Side-chain changes in a nanobody modelled against toxin YoeB

The starting design was a 114-residue nanobody that sat mainly against a helical, arginine-rich face of YoeB, a toxin from Enterobacterales. Every structure and every verdict on binding here came from computation, not experiment.

Target: MPFSFDDAAARQNWEKGKSLSVPPAGMRKYHDWRRYVLGGRTPADAARLTGDMNYEQLRGNGNLYSVRLTQQHRVLFSVEGMTVKVLEIGGHY

Starting nanobody: QVQLVESGGGLVQAGGSLRLSCAASGSTLRLDDAGWYRQAPGKQRELVAAIYFFDFIEYADSVKGRFTLSRDNAKNTVYLQMNSLKPEDTAVYYCNVEGQRAYWGQGTQVTVSS

Computed backbone of the complex, before any changes:
């Protein structure tokens, strides 16, 4: 079963002007990663295939993960069953 | 639950133009994450052009300046205007829309003869 990808909260925040601006190169990485996941890859494999994303599990917060978009921007997400749930796009390092 | 209907493909001579259309039916999907991919015989499917919800439009380097992606939200339709076509552009072109799941059209053949 392929993963589903839920970034609705991040999209709503962007529409409300609450998300940080991510440079085009970073957004390209985000969409490449997302597209690999929607194509059937795990979030970790998708990060490896996209390259240079520094996939990591965050300690102390249970099932939280991040991938790097730029030196300054990340995606914070959780994996809930077969759903990648994006919590934040463009968070600071 | 969602169907994507591509149209506008065909046979054209090099230097010519085609306009591909992709209409979403059965749903009022947002087309903020929509685009076109292509696959030539014996090659992997590659991105041609996409629009994303951060008002970001991406083109493959091989088509920049020749192809233009646009959308009409009232018609729930995405367009790819292809100008200055080359034999290398010959491929099956697939419309793609990405919500929580990816949706793909059946593909439309574009053939560019020399």
């Amino acid at each position: 079963m392929p993963f589903s990808f839920d970034d609705a909260a991040a999209r709503q925040n962007w529409e409300k002007g609450k998300s940080l601006s991510v440079p085009p190169a970073g957004m390209r990485k985000y969409h490449d990663w997302r597209r690999y996941v929607l194509g059937g890859r795990t979030p970790a494999d998708a990060a490896r295939l996209t390259g240079d994303m520094n996939y990591e599990q965050l300690r102390g917060n249970g099932n939280l993960y991040s991938v790097r978009l730029t030196q300054q921007h990340r995606v914070l997400f959780s994996v809930e069953g077969m759903t990648v749930k994006v919590l934040e796009i463009g968070g600071h390092y | 639950q969602v169907q994507l209907v591509e149209s506008g493909g065909g046979l054209v001579q090099a230097g010519g133009s085609l306009r591909l259309s992709c209409a979403a039916s059965g749903s009022t999907l947002r087309l903020d994450d929509a685009g076109w991919y292509r696959q030539a015989p014996g090659k992997q499917r590659e991105l041609v052009a996409a629009i994303y919800f951060f008002d970001f439009i991406e083109y493959a380097d091989s088509v920049k300046g020749r192809f233009t992606l646009s959308r009409d939200n009232a018609k729930n339709t995405v367009y790819l205007q292809m100008n200055s076509l080359k034999p290398e552009d010959t491929a099956v072109y697939y419309c793609n829309v990405e919500g929580q799941r990816a949706y793909w059209g059946q593909g439309t053949q574009v053939t560019v003869s020399s």

Numbering runs sequentially along each chain, not by an antibody scheme. In CDR1, Arg30 and Asp33 formed salt bridges with target Glu15 and Arg11. An aromatic-rich CDR2 covered target Arg11, Trp14, Met27, Arg28 and His31, while CDR3 reached target Arg34, Leu38 and the strand around Phe5. Each mutant was made from, and compared with, the best design so far, called the template.

The first mutant was Asn96Asp, at a CDR3 position with no steady target contact. Predicted affinity fell, and the complex could not be modelled confidently. The contacts did not explain why.

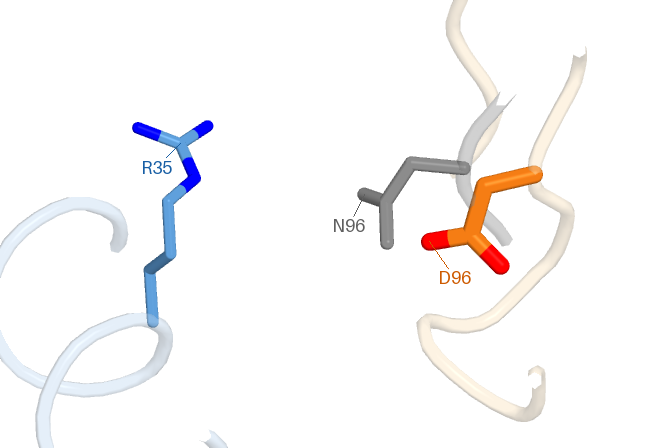
Asn96Asp near target Arg35, with the old side chain gray, the new one orange and the target blue. These views use one predicted model apiece and draw its polar contacts as dashes; the text counts only contacts that most of the models share.

Phe53Tyr added a hydroxyl to a CDR2 ring that rested against target Arg11, Trp14 and His31. This lowered predicted affinity and left no reliable pose. The site may have lacked room, or a hydrogen-bond partner, for the hydroxyl.

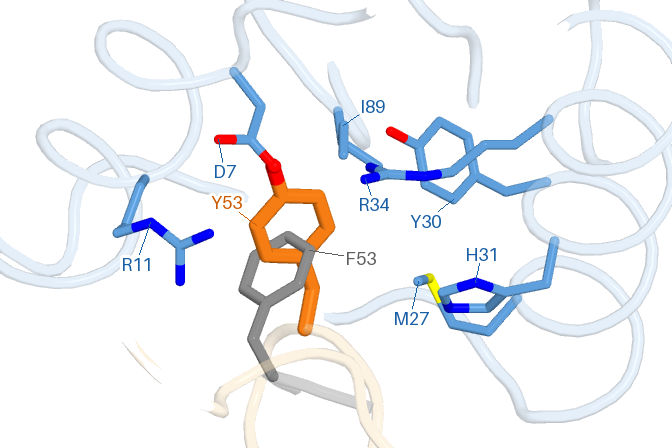
Phe53Tyr among target residues including Arg11, Met27, Tyr30 and His31.

Asp33Phe replaced the CDR1 partner of target Arg11 with a ring. Predicted affinity held steady. Phe33 lay against target His31 and binder Asp32 took over the Arg11 salt bridge, perhaps offsetting several lost CDR2 contacts.

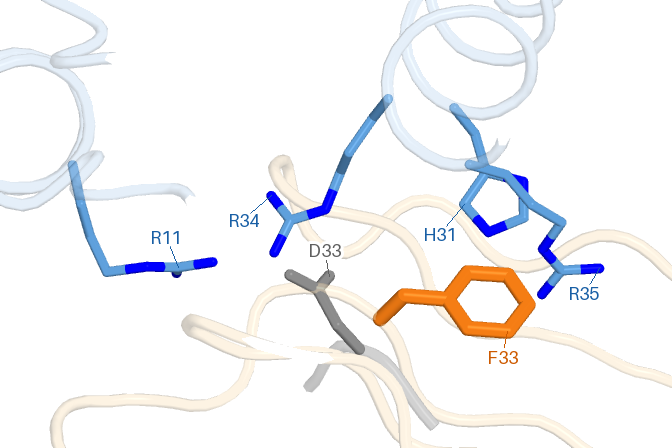
Asp33Phe with target Arg11, His31, Arg34 and Arg35.

Arg30Gly removed the side chain that paired with target Glu15. Predicted affinity dropped, with no dependable pose. Losing the salt bridge or loosening CDR1 could have been responsible.

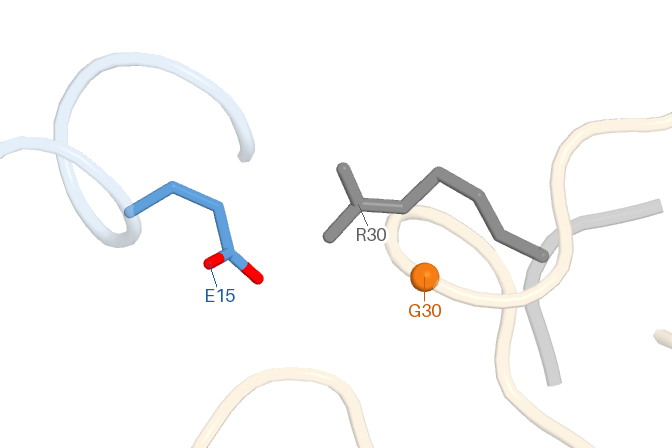
Arg30Gly beside target Glu15.

Asp55Ser shortened a CDR2 residue that leaned on target Trp14. Predicted affinity was essentially unchanged. Serine only grazed the tryptophan and binder Asp32 gained a salt bridge to target Arg11, suggesting that the acid at 55 was dispensable.

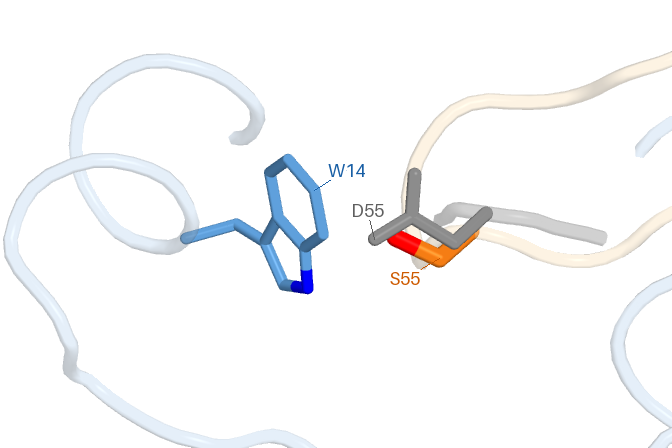
Asp55Ser beside target Trp14.

Phe56Tyr altered the CDR2 ring lying against target Arg28. Predicted affinity stayed level. Tyrosine hydrogen-bonded to that arginine and also reached target Pro24, but a bond that merely replaces one to water often gains little.

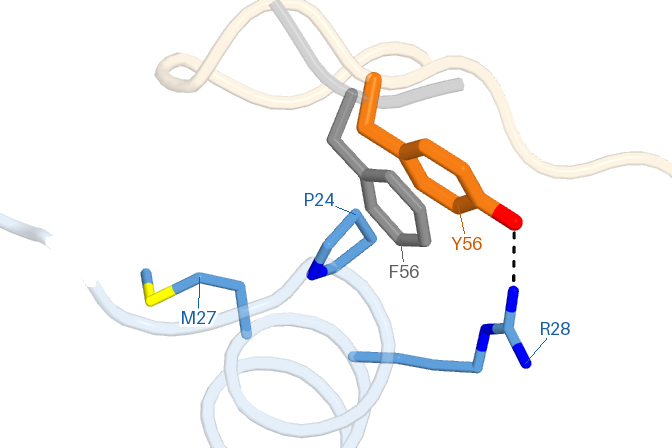
Phe56Tyr with target Pro24, Met27 and Arg28.

Phe53Leu/Gly99Ala changed both the ring against target Arg11, Trp14 and His31 and the CDR3 glycine whose backbone bonded to target Arg34. Predicted affinity fell, and the placement became uncertain. Leucine may have filled the site poorly, or alanine may have strained the loop.

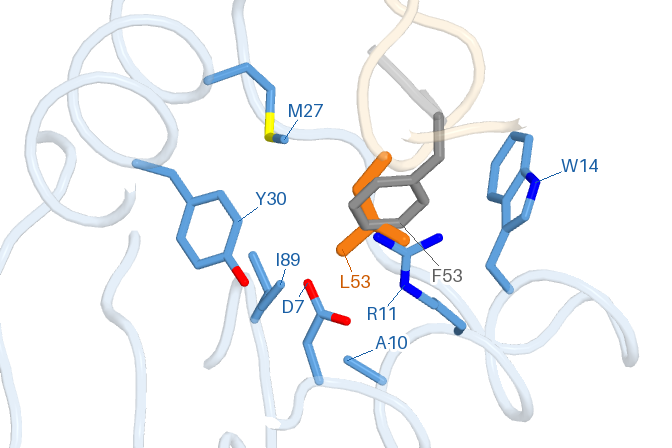
Phe53Leu with target residues including Arg11, Trp14, Met27 and Tyr30.

Phe53Glu/Asp55Phe made the same ring an acid and put a ring at 55, both positions that touched target Trp14. Down went predicted affinity, again without a trustworthy pose. Burying a charge at 53 was a plausible cost, though neither change was tested alone.

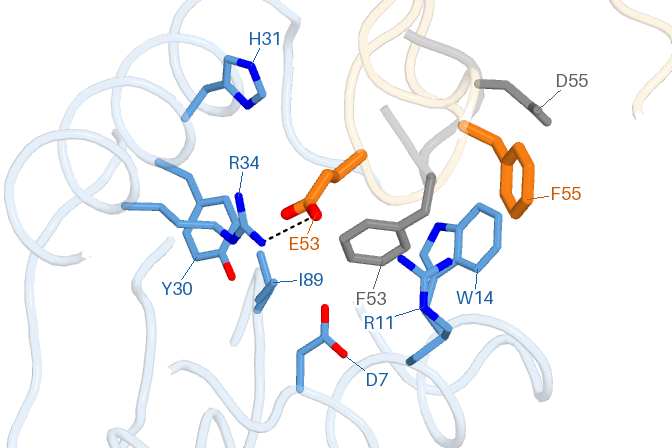
Phe53Glu/Asp55Phe with target residues including Arg11, Trp14 and His31.

Gln100Met changed a CDR3 residue that touched target Asp6 and made a backbone-to-backbone hydrogen bond with target Phe5. Predicted affinity rose, and this became the template. Methionine kept both contacts, binder Arg101 gained a hydrogen bond to target Ser4, and binder Glu58 no longer sat close to the like-charged target Asp32. The less polar side chain may have settled the loop better against the strand.

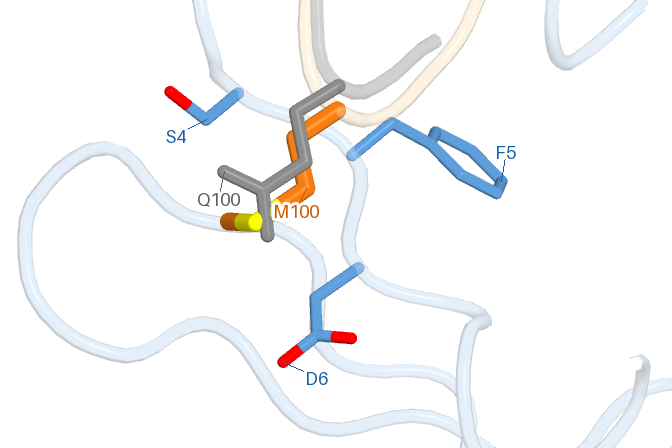
Gln100Met beside target Ser4, Phe5 and Asp6.

Asp32Asn/Tyr52Ser neutralized a CDR1 acid that only brushed target Arg11 and removed a CDR2 ring that contacted target His31 and hydrogen-bonded to target Arg35. Predicted affinity fell sharply, and no convincing pose emerged. Lost charge, lost packing or both could have been the cause.

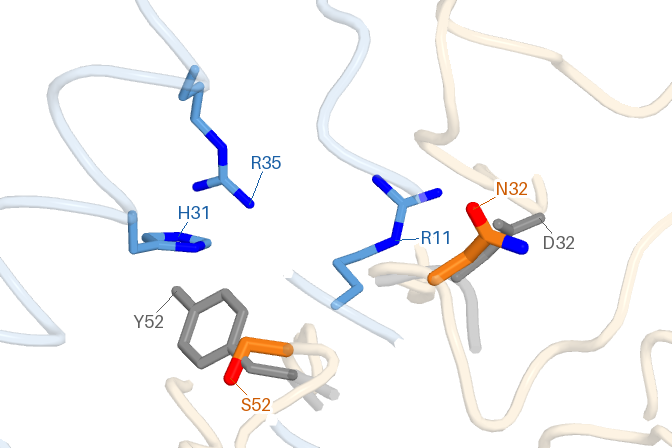
Asp32Asn/Tyr52Ser with target Arg11, His31 and Arg35.

Phe53Val/Met100Asn changed the ring now touching target Arg11, Trp14, Met27 and His31, along with the residue paired to target Phe5. The fall in predicted affinity was large. The nanobody shifted, leaving Val53 on target Tyr30 and Asn100 off the strand, scarcely reaching target Arg35. CDR1 also lost its contacts with target Glu15. Disturbing two anchors together probably allowed the move.

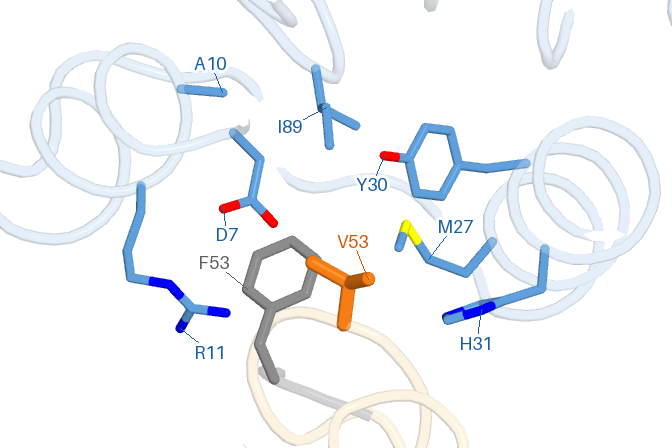
Phe53Val with target residues including Arg11, Met27, Tyr30 and His31.

Leu31Phe/Asp55Tyr enlarged two residues. In CDR1, Leu31 had touched target Glu15 and bonded through its backbone to target Arg11, while Asp55 had rested on target Trp14. Predicted affinity declined. Phe31 made no steady contact and Tyr55 hardly met the tryptophan, so the added bulk apparently found nothing to fill.

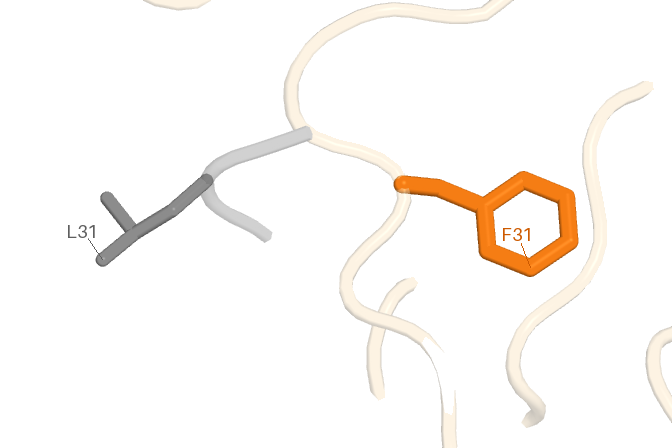
Leu31Phe, with the old binder laid onto the new pose and no target residue close enough to draw.

Asp32Asn was then tried alone, at the binder position that just skimmed target Arg11. Predicted affinity plunged. Asparagine made the same faint contact, so contacts offered no explanation, although longer-range attraction to the target's arginines may have mattered. This change could by itself have accounted for the result with Asp32Asn/Tyr52Ser.

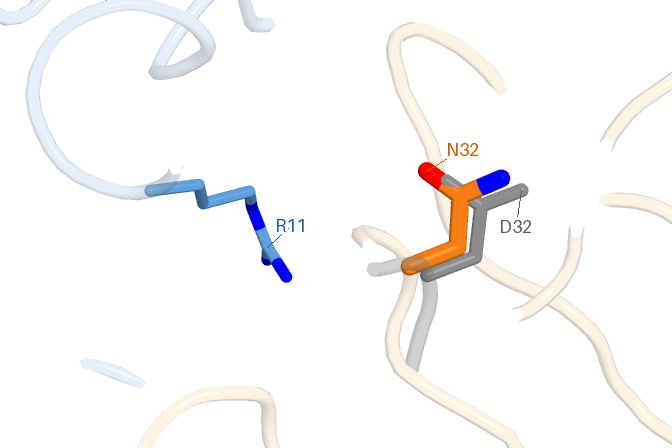
Asp32Asn beside target Arg11.

Asp55Gly removed the side chain resting on target Trp14. Predicted affinity went down. Glycine made no steady contact, and binder Asp33 lost a hydrogen bond to target His31. Since serine had been tolerated in the earlier template, extra loop flexibility seemed a likelier cause than lost charge.

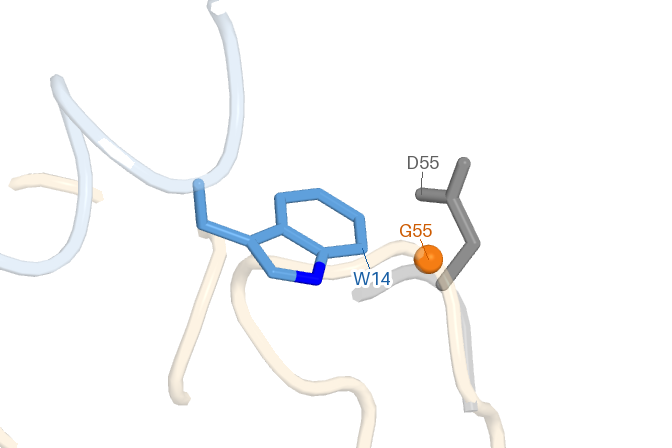
Asp55Gly beside target Trp14.

Phe54Asp put an acid in place of a CDR2 ring touching target Trp14, Met27 and His31. Predicted affinity rose, making this the template. Aspartate stayed against Trp14 and hydrogen-bonded to His31, while binder Phe53 and Phe56 gained packing on target Tyr30 and His31, respectively. A small polar residue probably suited the histidine and let the neighbouring rings settle, outweighing some lost CDR1 contacts.

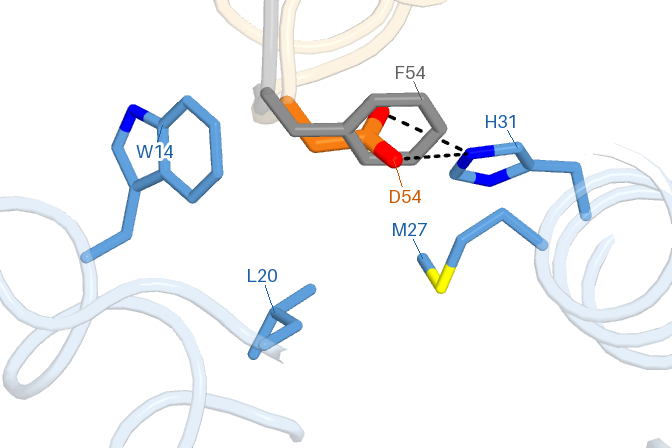
Phe54Asp with target Trp14, Leu20, Met27 and His31.

Asp54Phe/Phe56Glu exchanged the acid bonded to target His31 for the original ring, and replaced the ring on target Arg28 and His31 with an acid. The result was lower predicted affinity. Glu56 formed a salt bridge with Arg28, but Phe54 packed only on target Met27, and binder Phe53 lost target Trp14. The new ion pair evidently did not make up for what was given away.

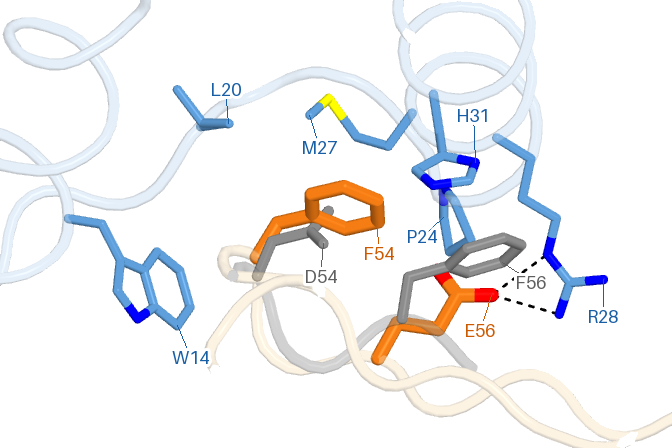
Asp54Phe/Phe56Glu with target residues including Trp14, Met27, Arg28 and His31.

Phe56Leu made the side chain on target Arg28 and His31 smaller and aliphatic. Up went predicted affinity, and the change was carried forward. Leucine packed against target Met27 and Arg28, where it may have fitted the methionine and the arginine's hydrocarbon stem better than a flat ring.

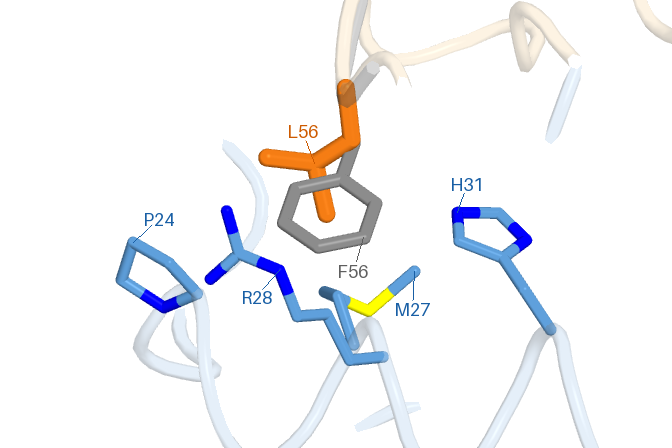
Phe56Leu with target Pro24, Met27, Arg28 and His31.

Leu56Ile/Arg101Ile reshaped that contact with target Met27 and Arg28 and replaced a CDR3 arginine that by then only grazed target Ser4 and Leu38. Predicted affinity rose, and both changes were kept. Ile56 added target Pro24 and His31 to its contacts, and Ile101 packed against Ser4. Better packing or one less positive charge facing a basic surface could have helped, but the two changes were not separated.

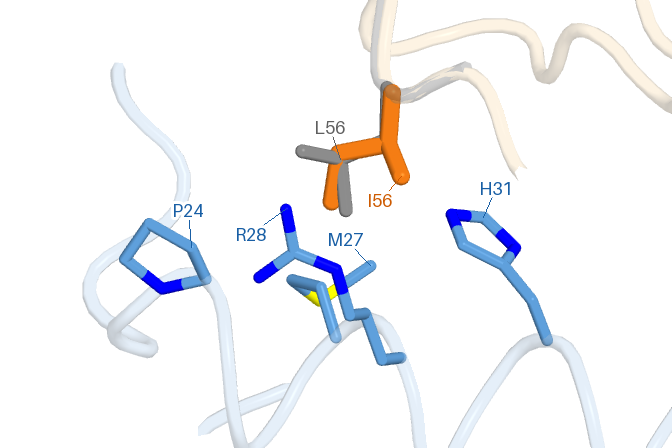
Leu56Ile with target Pro24, Met27, Arg28 and His31.

That mutant was the best overall, carrying Phe54Asp/Phe56Ile/Gln100Met/Arg101Ile. Its interface was modelled confidently, and its predicted affinity was far above the starting design's.

Final nanobody: QVQLVESGGGLVQAGGSLRLSCAASGSTLRLDDAGWYRQAPGKQRELVAAIYFDDIIEYADSVKGRFTLSRDNAKNTVYLQMNSLKPEDTAVYYCNVEGMIAYWGQGTQVTVSS

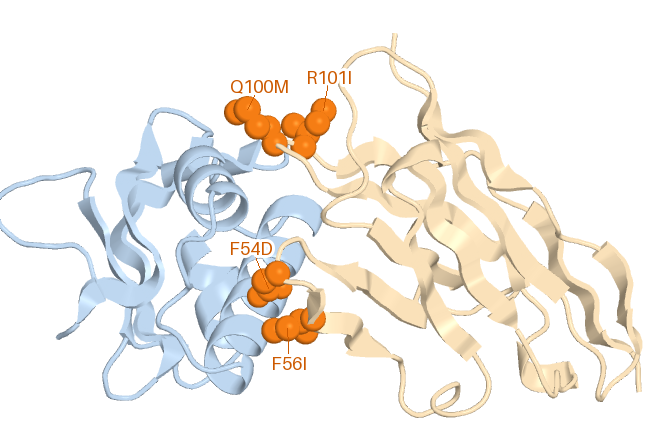
The final complex, with the target pale blue, the binder pale orange and the side chains that differ from the start as orange spheres.

On this target, the predictions favored a CDR2 built around phenylalanine at 53, nestled among target Arg11, Trp14, Leu20, Met27 and His31. Around it they favored aspartate at 54 to bond with target His31, and a branched aliphatic residue at 56 against target Met27 and Arg28. Binder Tyr52 and Glu58 engaged target Arg35 in the final model, though neither was tested alone. In CDR3, they favored backbone bonds from Gly99 and Met100 to target Arg34 and Phe5, with isoleucine at 101 a reasonable but unisolated choice. In CDR1, they favored keeping Arg30 and especially Asp32, whereas Asp33 was replaceable despite its salt bridge.

The changes to avoid, by the same predictions, were neutralizing binder Asp32, putting glycine at 30 or 55, and putting aspartate at 96. Every mutant that replaced Phe53 also lost predicted affinity, although only tyrosine was tried there on its own.